The target was NGG1p interacting factor NIF3.

Target sequence: MLKLIYYVPDENLEDTKNAVFAAGAGGIGEYTNCAWQVLGTGQFKPQEGADPHIGEVGKLEQVEEWRVEILVPDEKAVEVAKALKESHPYEEPAFEFIQLLDIEV

Starting antibody Fv, numbered sequentially along each chain: VH: EVQLVQSGAEVKKPGESLKISCKGSGYDFTFSWSGWVRQMPGKGLEWMGIIFPTASVIRYSPSFQGQVTISADKSITTAYLQWSSLKASDTAMYYCARALGGGGGYLEYWGQGTLVTVSS VL: DIVMTQTPLSSPVTLGQPASISCRSSQSLVERGGVNALSWLQQRPGQPPRLLIYKASNRASGVPDRFSGSGAGTDFTLKISRVEAEDVGVYYCMQGLNFTYTFGGGTKVEIK

Co-folded model of the target and the binder:
Amino acid sequence: MLKLIYYVPDENLEDTKNAVFAAGAGGIGEYTNCAWQVLGTGQFKPQEGADPHIGEVGKLEQVEEWRVEILVPDEKAVEVAKALKESHPYEEPAFEFIQLLDIEV
Amino acid sequence: EVQLVQSGAEVKKPGESLKISCKGSGYDFTFSWSGWVRQMPGKGLEWMGIIFPTASVIRYSPSFQGQVTISADKSITTAYLQWSSLKASDTAMYYCARALGGGGGYLEYWGQGTLVTVSS
Amino acid sequence: DIVMTQTPLSSPVTLGQPASISCRSSQSLVERGGVNALSWLQQRPGQPPRLLIYKASNRASGVPDRFSGSGAGTDFTLKISRVEAEDVGVYYCMQGLNFTYTFGGGTKVEIK
């Protein structure tokens, strides 16, 4: 089981969640469309040689965005990543998968 | 080879319904955006809306919200544009286009167009 | 709504001479990744639109190198270094920020 974590502007939050759900993310037992999200502030400082983007070289930039967390079965990871990348407004969206431990209790 | 093939020209009367189609091939239709663009006679291009078939995510232009219905059938890789009741002002050329995700959402491939004529 | 203003409306050009088309947006078209969400389309008489330039400066597949795009933010230019008879048609700029689209009013290029 994986946890998908990705970052997205407010206007694209629901569309990207729906895309990854349709690709197989967000199932927990008999529940579907399971997600957690939080509004936060992303930041970056462009270095010399950075491609054109929001901000100026050497200046710290801050943008409001949602962090989204959704469980993904291992076998669905590629399809979910594809759905995320194609539905996301950015060419290089920030996202990662975290492998979850199976703890027997 | 990527191809977008649209349904043929239509001649309709006001008040009639219509559904036109755009069949995509040579790419992953399910994970691609399909958009619709109107061009009225002698006029420029107008974006109508776009669909992501995997999730049936649809974005309409505000000018066309509630005026048309965009849909897709993944099993036959076909996008649709539909009117419940045509008006004479719907007389136009209608294009479908494939949009690529991210990086500017550009319209890489275009269908041949479907001419819709609505007259009494 | 992002407004795209395109000039000139008409560009009559002597065969083999350059043409230059300007496009201005009401807001910056730069995405977080630094990409300019600006495209140029060509529509030849009686034909569907064709993608010429994407991401402000990248030529689409099969587009001759006499077509070039430049600019960033709100101001963009399409240049044709040597206009040929096949370049007759209407040229549109288009923004695609966040999967919402608006087109410029078009520029008619014709041979004088």

All structures and effects on binding were computed, and none was tested by experiment.

## Mutant 1

With light Phe99→Tyr in CDR-L3, the complex was predicted to be about as stable as before. Both rings lay against target Ser87, His88 and Pro89. The hydroxyl added hydrogen bonds to the backbone of target Glu86 and His88, perhaps only repaying the cost of shedding water. The starting design remained the template.

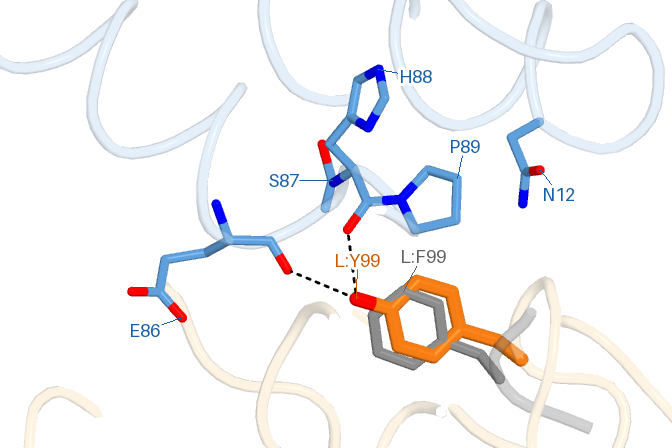
Light Phe99→Tyr near target Glu86, Ser87, His88 and Pro89, with the old side chain gray, the new one orange and target residues blue. Each close-up shows one of several predicted models, with close polar atoms joined by dashes; the description keeps to bonds found in a majority of the models.

## Mutant 2

The swaps heavy Phe52→Tyr, light Asn98→Tyr and light Phe99→Leu left predicted affinity essentially unchanged. Heavy Tyr52 kept the contacts with target Ala19, Glu86 and Ser87. Light Tyr98 traded a hydrogen bond to target Glu11 for a backbone bond to Asn12 and contact with Pro9, while light Leu99 retained only target Pro89. Gains and losses may have cancelled, and the template stayed.

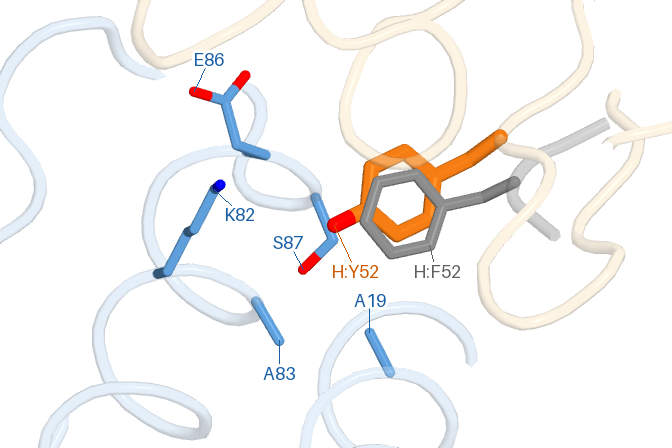
Heavy Phe52→Tyr beside target Ala19, Glu86 and Ser87.

## Mutant 3

With heavy Gly103→Ile, light Val35→Ile and light Asn36→Asp, computed affinity fell. In the template, heavy Gly103 grazed target Pro89, Tyr90 and Glu91, light Val35 rested on that glutamate, and light Asn36 had no steady partner. The mutant could not be placed reliably, so contacts could not explain the loss. It was dropped.

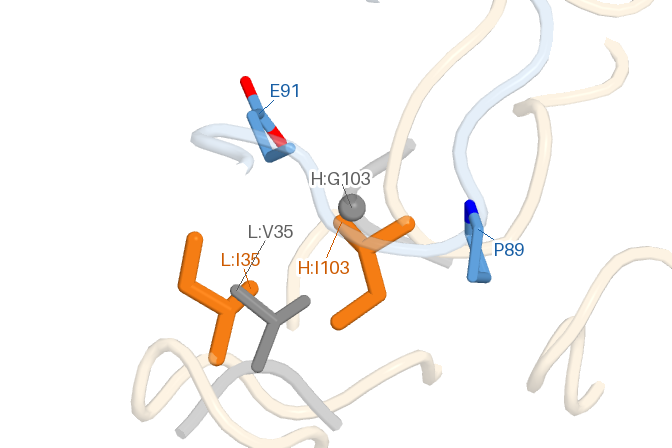
Heavy Gly103→Ile and light Val35→Ile near target Pro89 and Glu91.

## Mutant 4

When heavy Phe31→Tyr, heavy Arg59→Leu and light Val35→Ile were present, the binder's modeled hold loosened. Heavy Phe31 had touched target Glu79, Lys82 and Ala83, and heavy Arg59 had formed a salt bridge with target Asp15 and a hydrogen bond to the Glu11 backbone. A leucine side chain can make neither, but the discarded mutant's pose was uncertain and no single swap could be blamed.

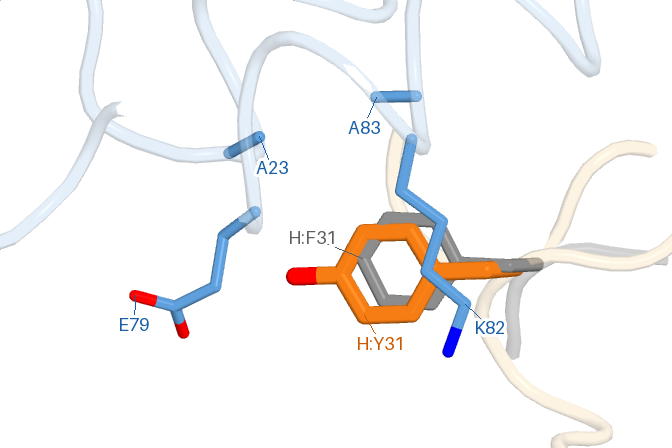
Heavy Phe31→Tyr beside target Glu79, Lys82 and Ala83.

## Mutant 5

Once the binder acquired light Arg32→Ser in CDR-L1, the complex was predicted to be less stable. Arginine had lain across target Val63 and Tyr90 and paired with Glu65. Serine was probably too short to cover this patch, though no dependable pose emerged to show it. The template kept arginine.

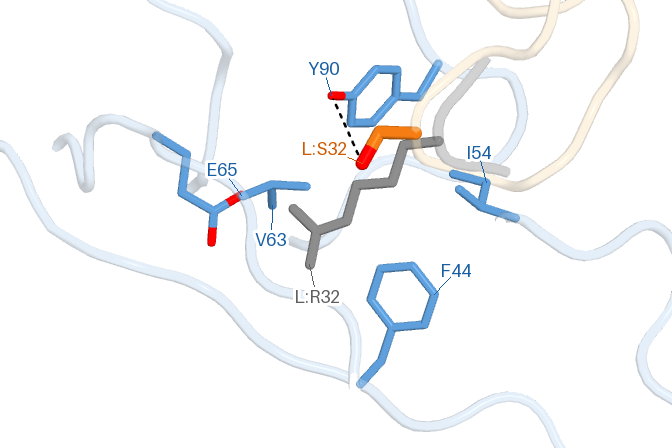
Light Arg32→Ser near target Val63, Glu65 and Tyr90.

## Mutant 6

The light Arg32→Ile swap did not appreciably alter predicted affinity. Isoleucine gave up the salt bridge to target Glu65 but kept Val63 and Tyr90 and reached Phe44. Set beside serine, this suggested that nonpolar bulk could stand in for the charge pair. The template was unchanged.

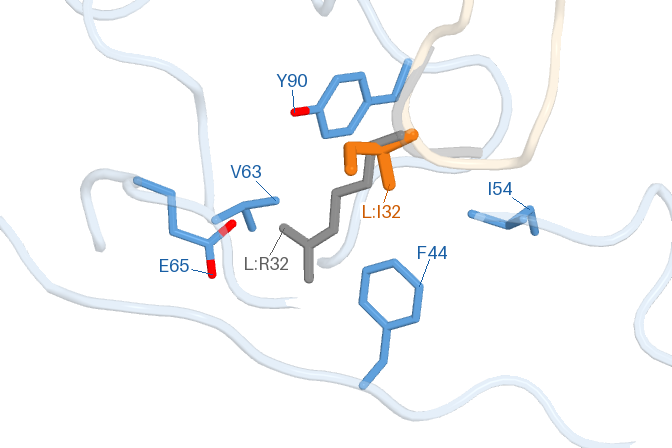
Light Arg32→Ile near target Phe44, Val63, Glu65 and Tyr90.

## Mutant 7

With heavy Thr54→Leu in CDR-H2, predicted affinity rose sharply. Threonine had touched target Ala22, whereas leucine spanned Ala22 and Ala23, although heavy Ala55 slipped off target Ala19. Alanines leave a shallow nonpolar surface on a helix, which the longer, oilier side chain probably covered better. This mutant became the template.

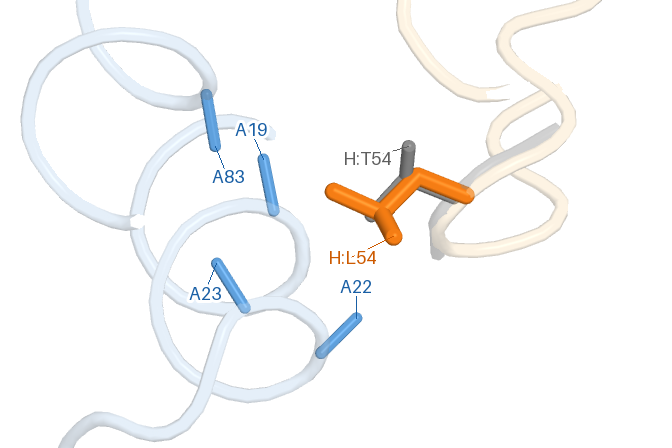
Heavy Thr54→Leu beside target Ala19, Ala22 and Ala23.

## Mutant 8

With heavy Gly101→Asp present in CDR-H3, the binder's hold was expected to loosen. The glycine backbone had hydrogen-bonded to target Glu86, and aspartate instead brought a negative charge close to that carboxylate, a likely source of repulsion. Heavy Leu54 also lost target Ala23. The swap was not kept.

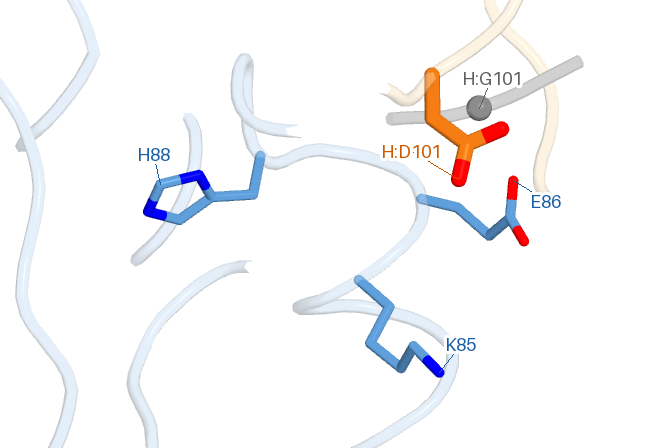
Heavy Gly101→Asp near target Lys85, Glu86 and His88.

## Mutant 9

After heavy Leu54→His, the modeled complex was far less stable. Histidine still reached target Ala22 and Ala23, so reach alone did not explain leucine's advantage. The polar ring probably suited the methyl groups poorly, and nearby heavy Phe31 and Ala55 lost target Glu79 and Asn18, respectively. Leucine stayed.

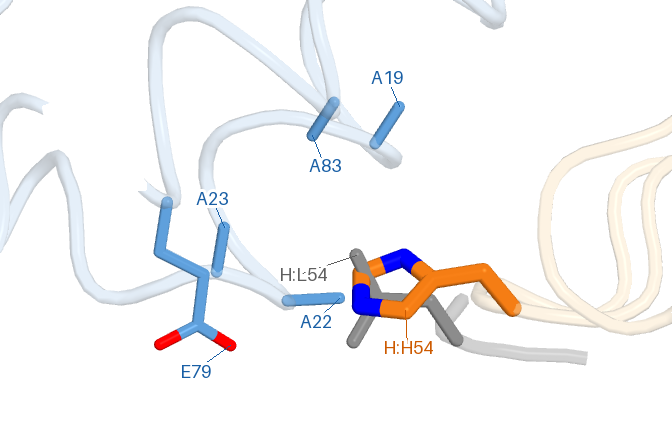
Heavy Leu54→His beside target Ala22, Ala23 and Glu79.

## Mutant 10

The heavy Trp33→Phe swap in CDR-H1 decreased computed affinity. Tryptophan had donated a hydrogen bond to the backbone of target Glu86. Phenylalanine, whose ring has no donor, leaned on target Ser87 instead, apparently an inadequate replacement. The template retained tryptophan.

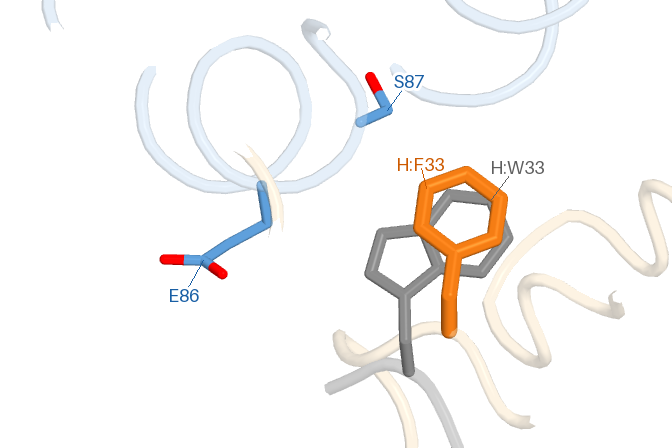
Heavy Trp33→Phe beside target Glu86 and Ser87.

## Mutant 11

With heavy Phe31→Asp, light Arg32→Ile and light Phe99→Met, predicted affinity fell steeply. In the template, heavy Phe31 covered target Glu79, Lys82 and Ala83, light Arg32 met target Tyr90, and light Phe99 lay along target Ser87 to Pro89. The mutant had no trustworthy pose and was set aside. Isoleucine had been tolerated alone on an earlier template, so suspicion fell on the lost rings or the new acid near target Glu79.

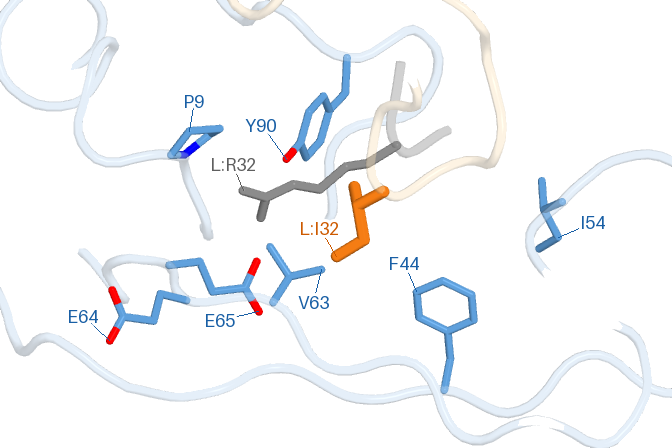
Light Arg32→Ile near target Phe44, Ile54, Val63 and Tyr90.

## Mutant 12

When light Ala37→Arg was present in CDR-L1, the binder's predicted hold tightened. Alanine had made no lasting contact, while arginine reached target Glu91 for a salt bridge and hydrogen-bonded to the Pro89 backbone. Its length and charge seemed to suit this acidic loop. The backbones of heavy Gly102 and Gly103 also gained bonds to target Glu91 and His88, though light Phe99 lost target Pro89. This mutant became the template.

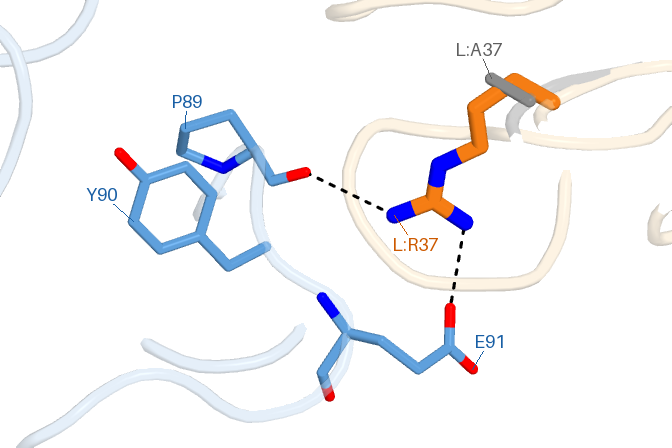
Light Ala37→Arg beside target Pro89, Tyr90 and Glu91.

## Mutant 13

Carrying heavy Val57→Leu, heavy Gly101→Arg and light Gly96→Asp, the complex was computed to be about as stable as before. Heavy Leu57 touched target Asp15 as valine had, heavy Arg101 only brushed target Glu86, and light position 96 still had no steady partner. Neither new charge formed a salt bridge with the target, and the template stood.

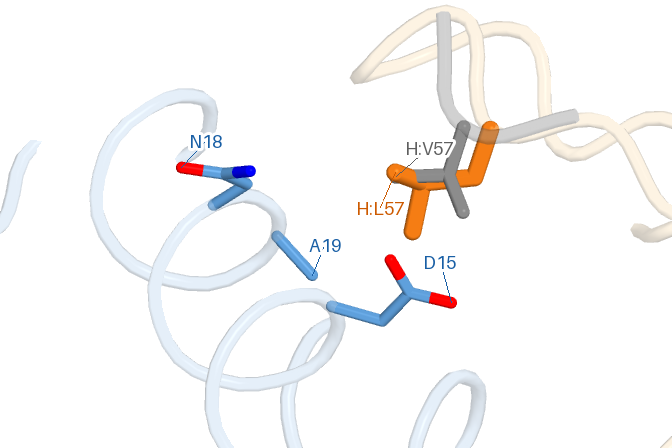
Heavy Val57→Leu near target Asp15, Asn18 and Ala19.

## Mutant 14

The light Asn98→Thr swap in CDR-L3 greatly decreased predicted affinity. Asparagine had hydrogen-bonded to target Glu11 and Asn12, but threonine scarcely reached Glu11, and heavy Gly102 and Gly103 lost backbone bonds too. Tyrosine had stayed engaged with this target loop in mutant 2, so losing the loop may have mattered more than losing the amide itself. Asparagine was retained.

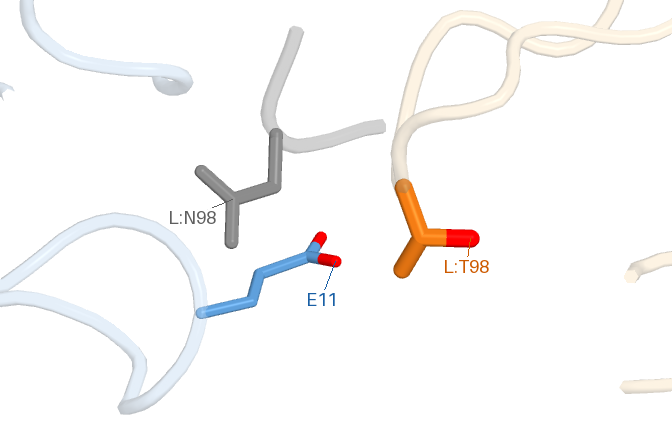
Light Asn98→Thr near target Glu11, with the old binder laid onto the new pose.

## Mutant 15

With heavy Thr30→Asp, Ser34→Thr and Val57→Ile, modeled affinity rose. Heavy Ile57 kept valine's contact with target Asp15 and extended to Ala19, while heavy positions 30 and 34 had no steady target contact before or after. The added nonpolar contact was a plausible cause, but indirect effects of the CDR-H1 swaps could not be excluded. All three entered the template.

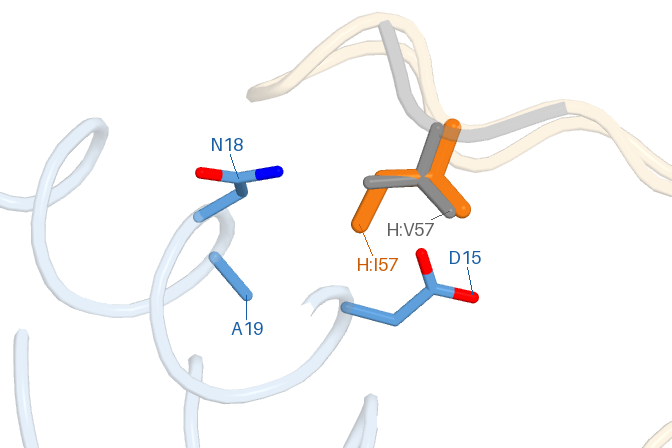
Heavy Val57→Ile near target Asp15, Asn18 and Ala19.

## Mutant 16

With light Arg32→Tyr in place, the binder's hold was predicted to stay about level. Tyrosine lost the salt bridge to target Glu65 and the hydrogen bond to Tyr90, but remained against Ile54, Val63 and Tyr90 and added Phe44. As with isoleucine, wider packing appeared to offset the lost polar bonds. The template kept arginine.

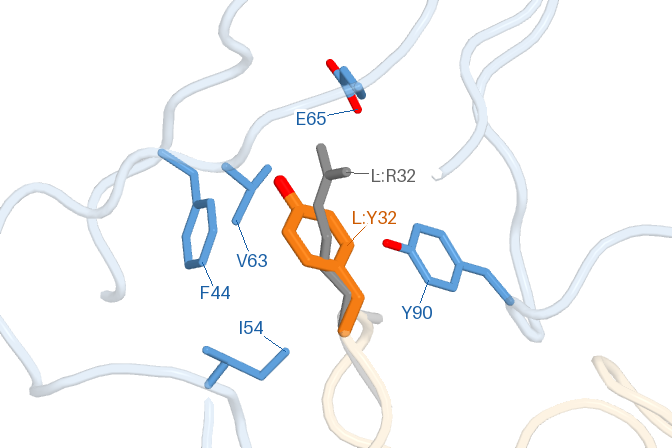
Light Arg32→Tyr among target Phe44, Ile54, Val63, Glu65 and Tyr90.

## The final template

The best design carried heavy Thr30→Asp, Ser34→Thr, Thr54→Leu and Val57→Ile with light Ala37→Arg, and was predicted to bind far better than the start.

Final sequence: VH: EVQLVQSGAEVKKPGESLKISCKGSGYDFDFSWTGWVRQMPGKGLEWMGIIFPLASIIRYSPSFQGQVTISADKSITTAYLQWSSLKASDTAMYYCARALGGGGGYLEYWGQGTLVTVSS VL: DIVMTQTPLSSPVTLGQPASISCRSSQSLVERGGVNRLSWLQQRPGQPPRLLIYKASNRASGVPDRFSGSGAGTDFTLKISRVEAEDVGVYYCMQGLNFTYTFGGGTKVEIK

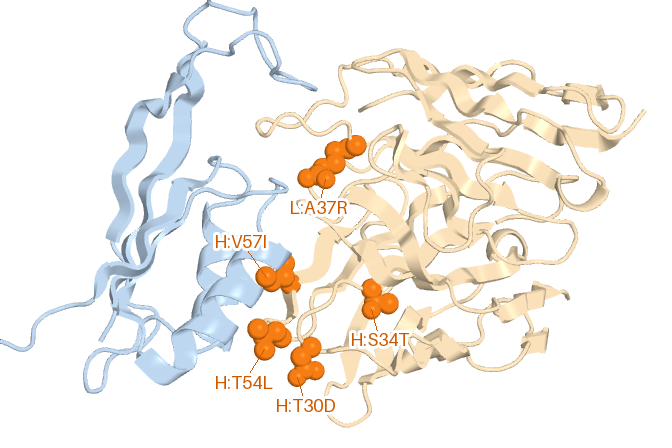
The whole final complex, with the target pale blue, the binder pale orange and side chains that differ from the start as orange spheres.

## What the target wanted

Against the helix bearing target Ala19, Ala22 and Ala23, the predictions favored aliphatic side chains: leucine at heavy 54 above all and, less certainly, isoleucine at heavy 57. Along target Glu79 to Glu91, they favored a hydrogen-bond donor at heavy Trp33 and a long cation at light Arg37. The best design also kept rings at heavy 31, heavy 52 and light 99, and backbone bonds from heavy Gly102 and Gly103, though their separate contributions were not isolated.

Light 98 appeared to need a grip on target Glu11 and Asn12, which asparagine supplied. Light 32 needed enough bulk to cover target Val63 and Tyr90, with arginine, isoleucine and tyrosine serving about equally. The predictions argued against histidine or threonine at heavy 54, an acid at heavy 101 beside target Glu86, a ring without a donor at heavy 33, and the short serine at light 32 or threonine at light 98.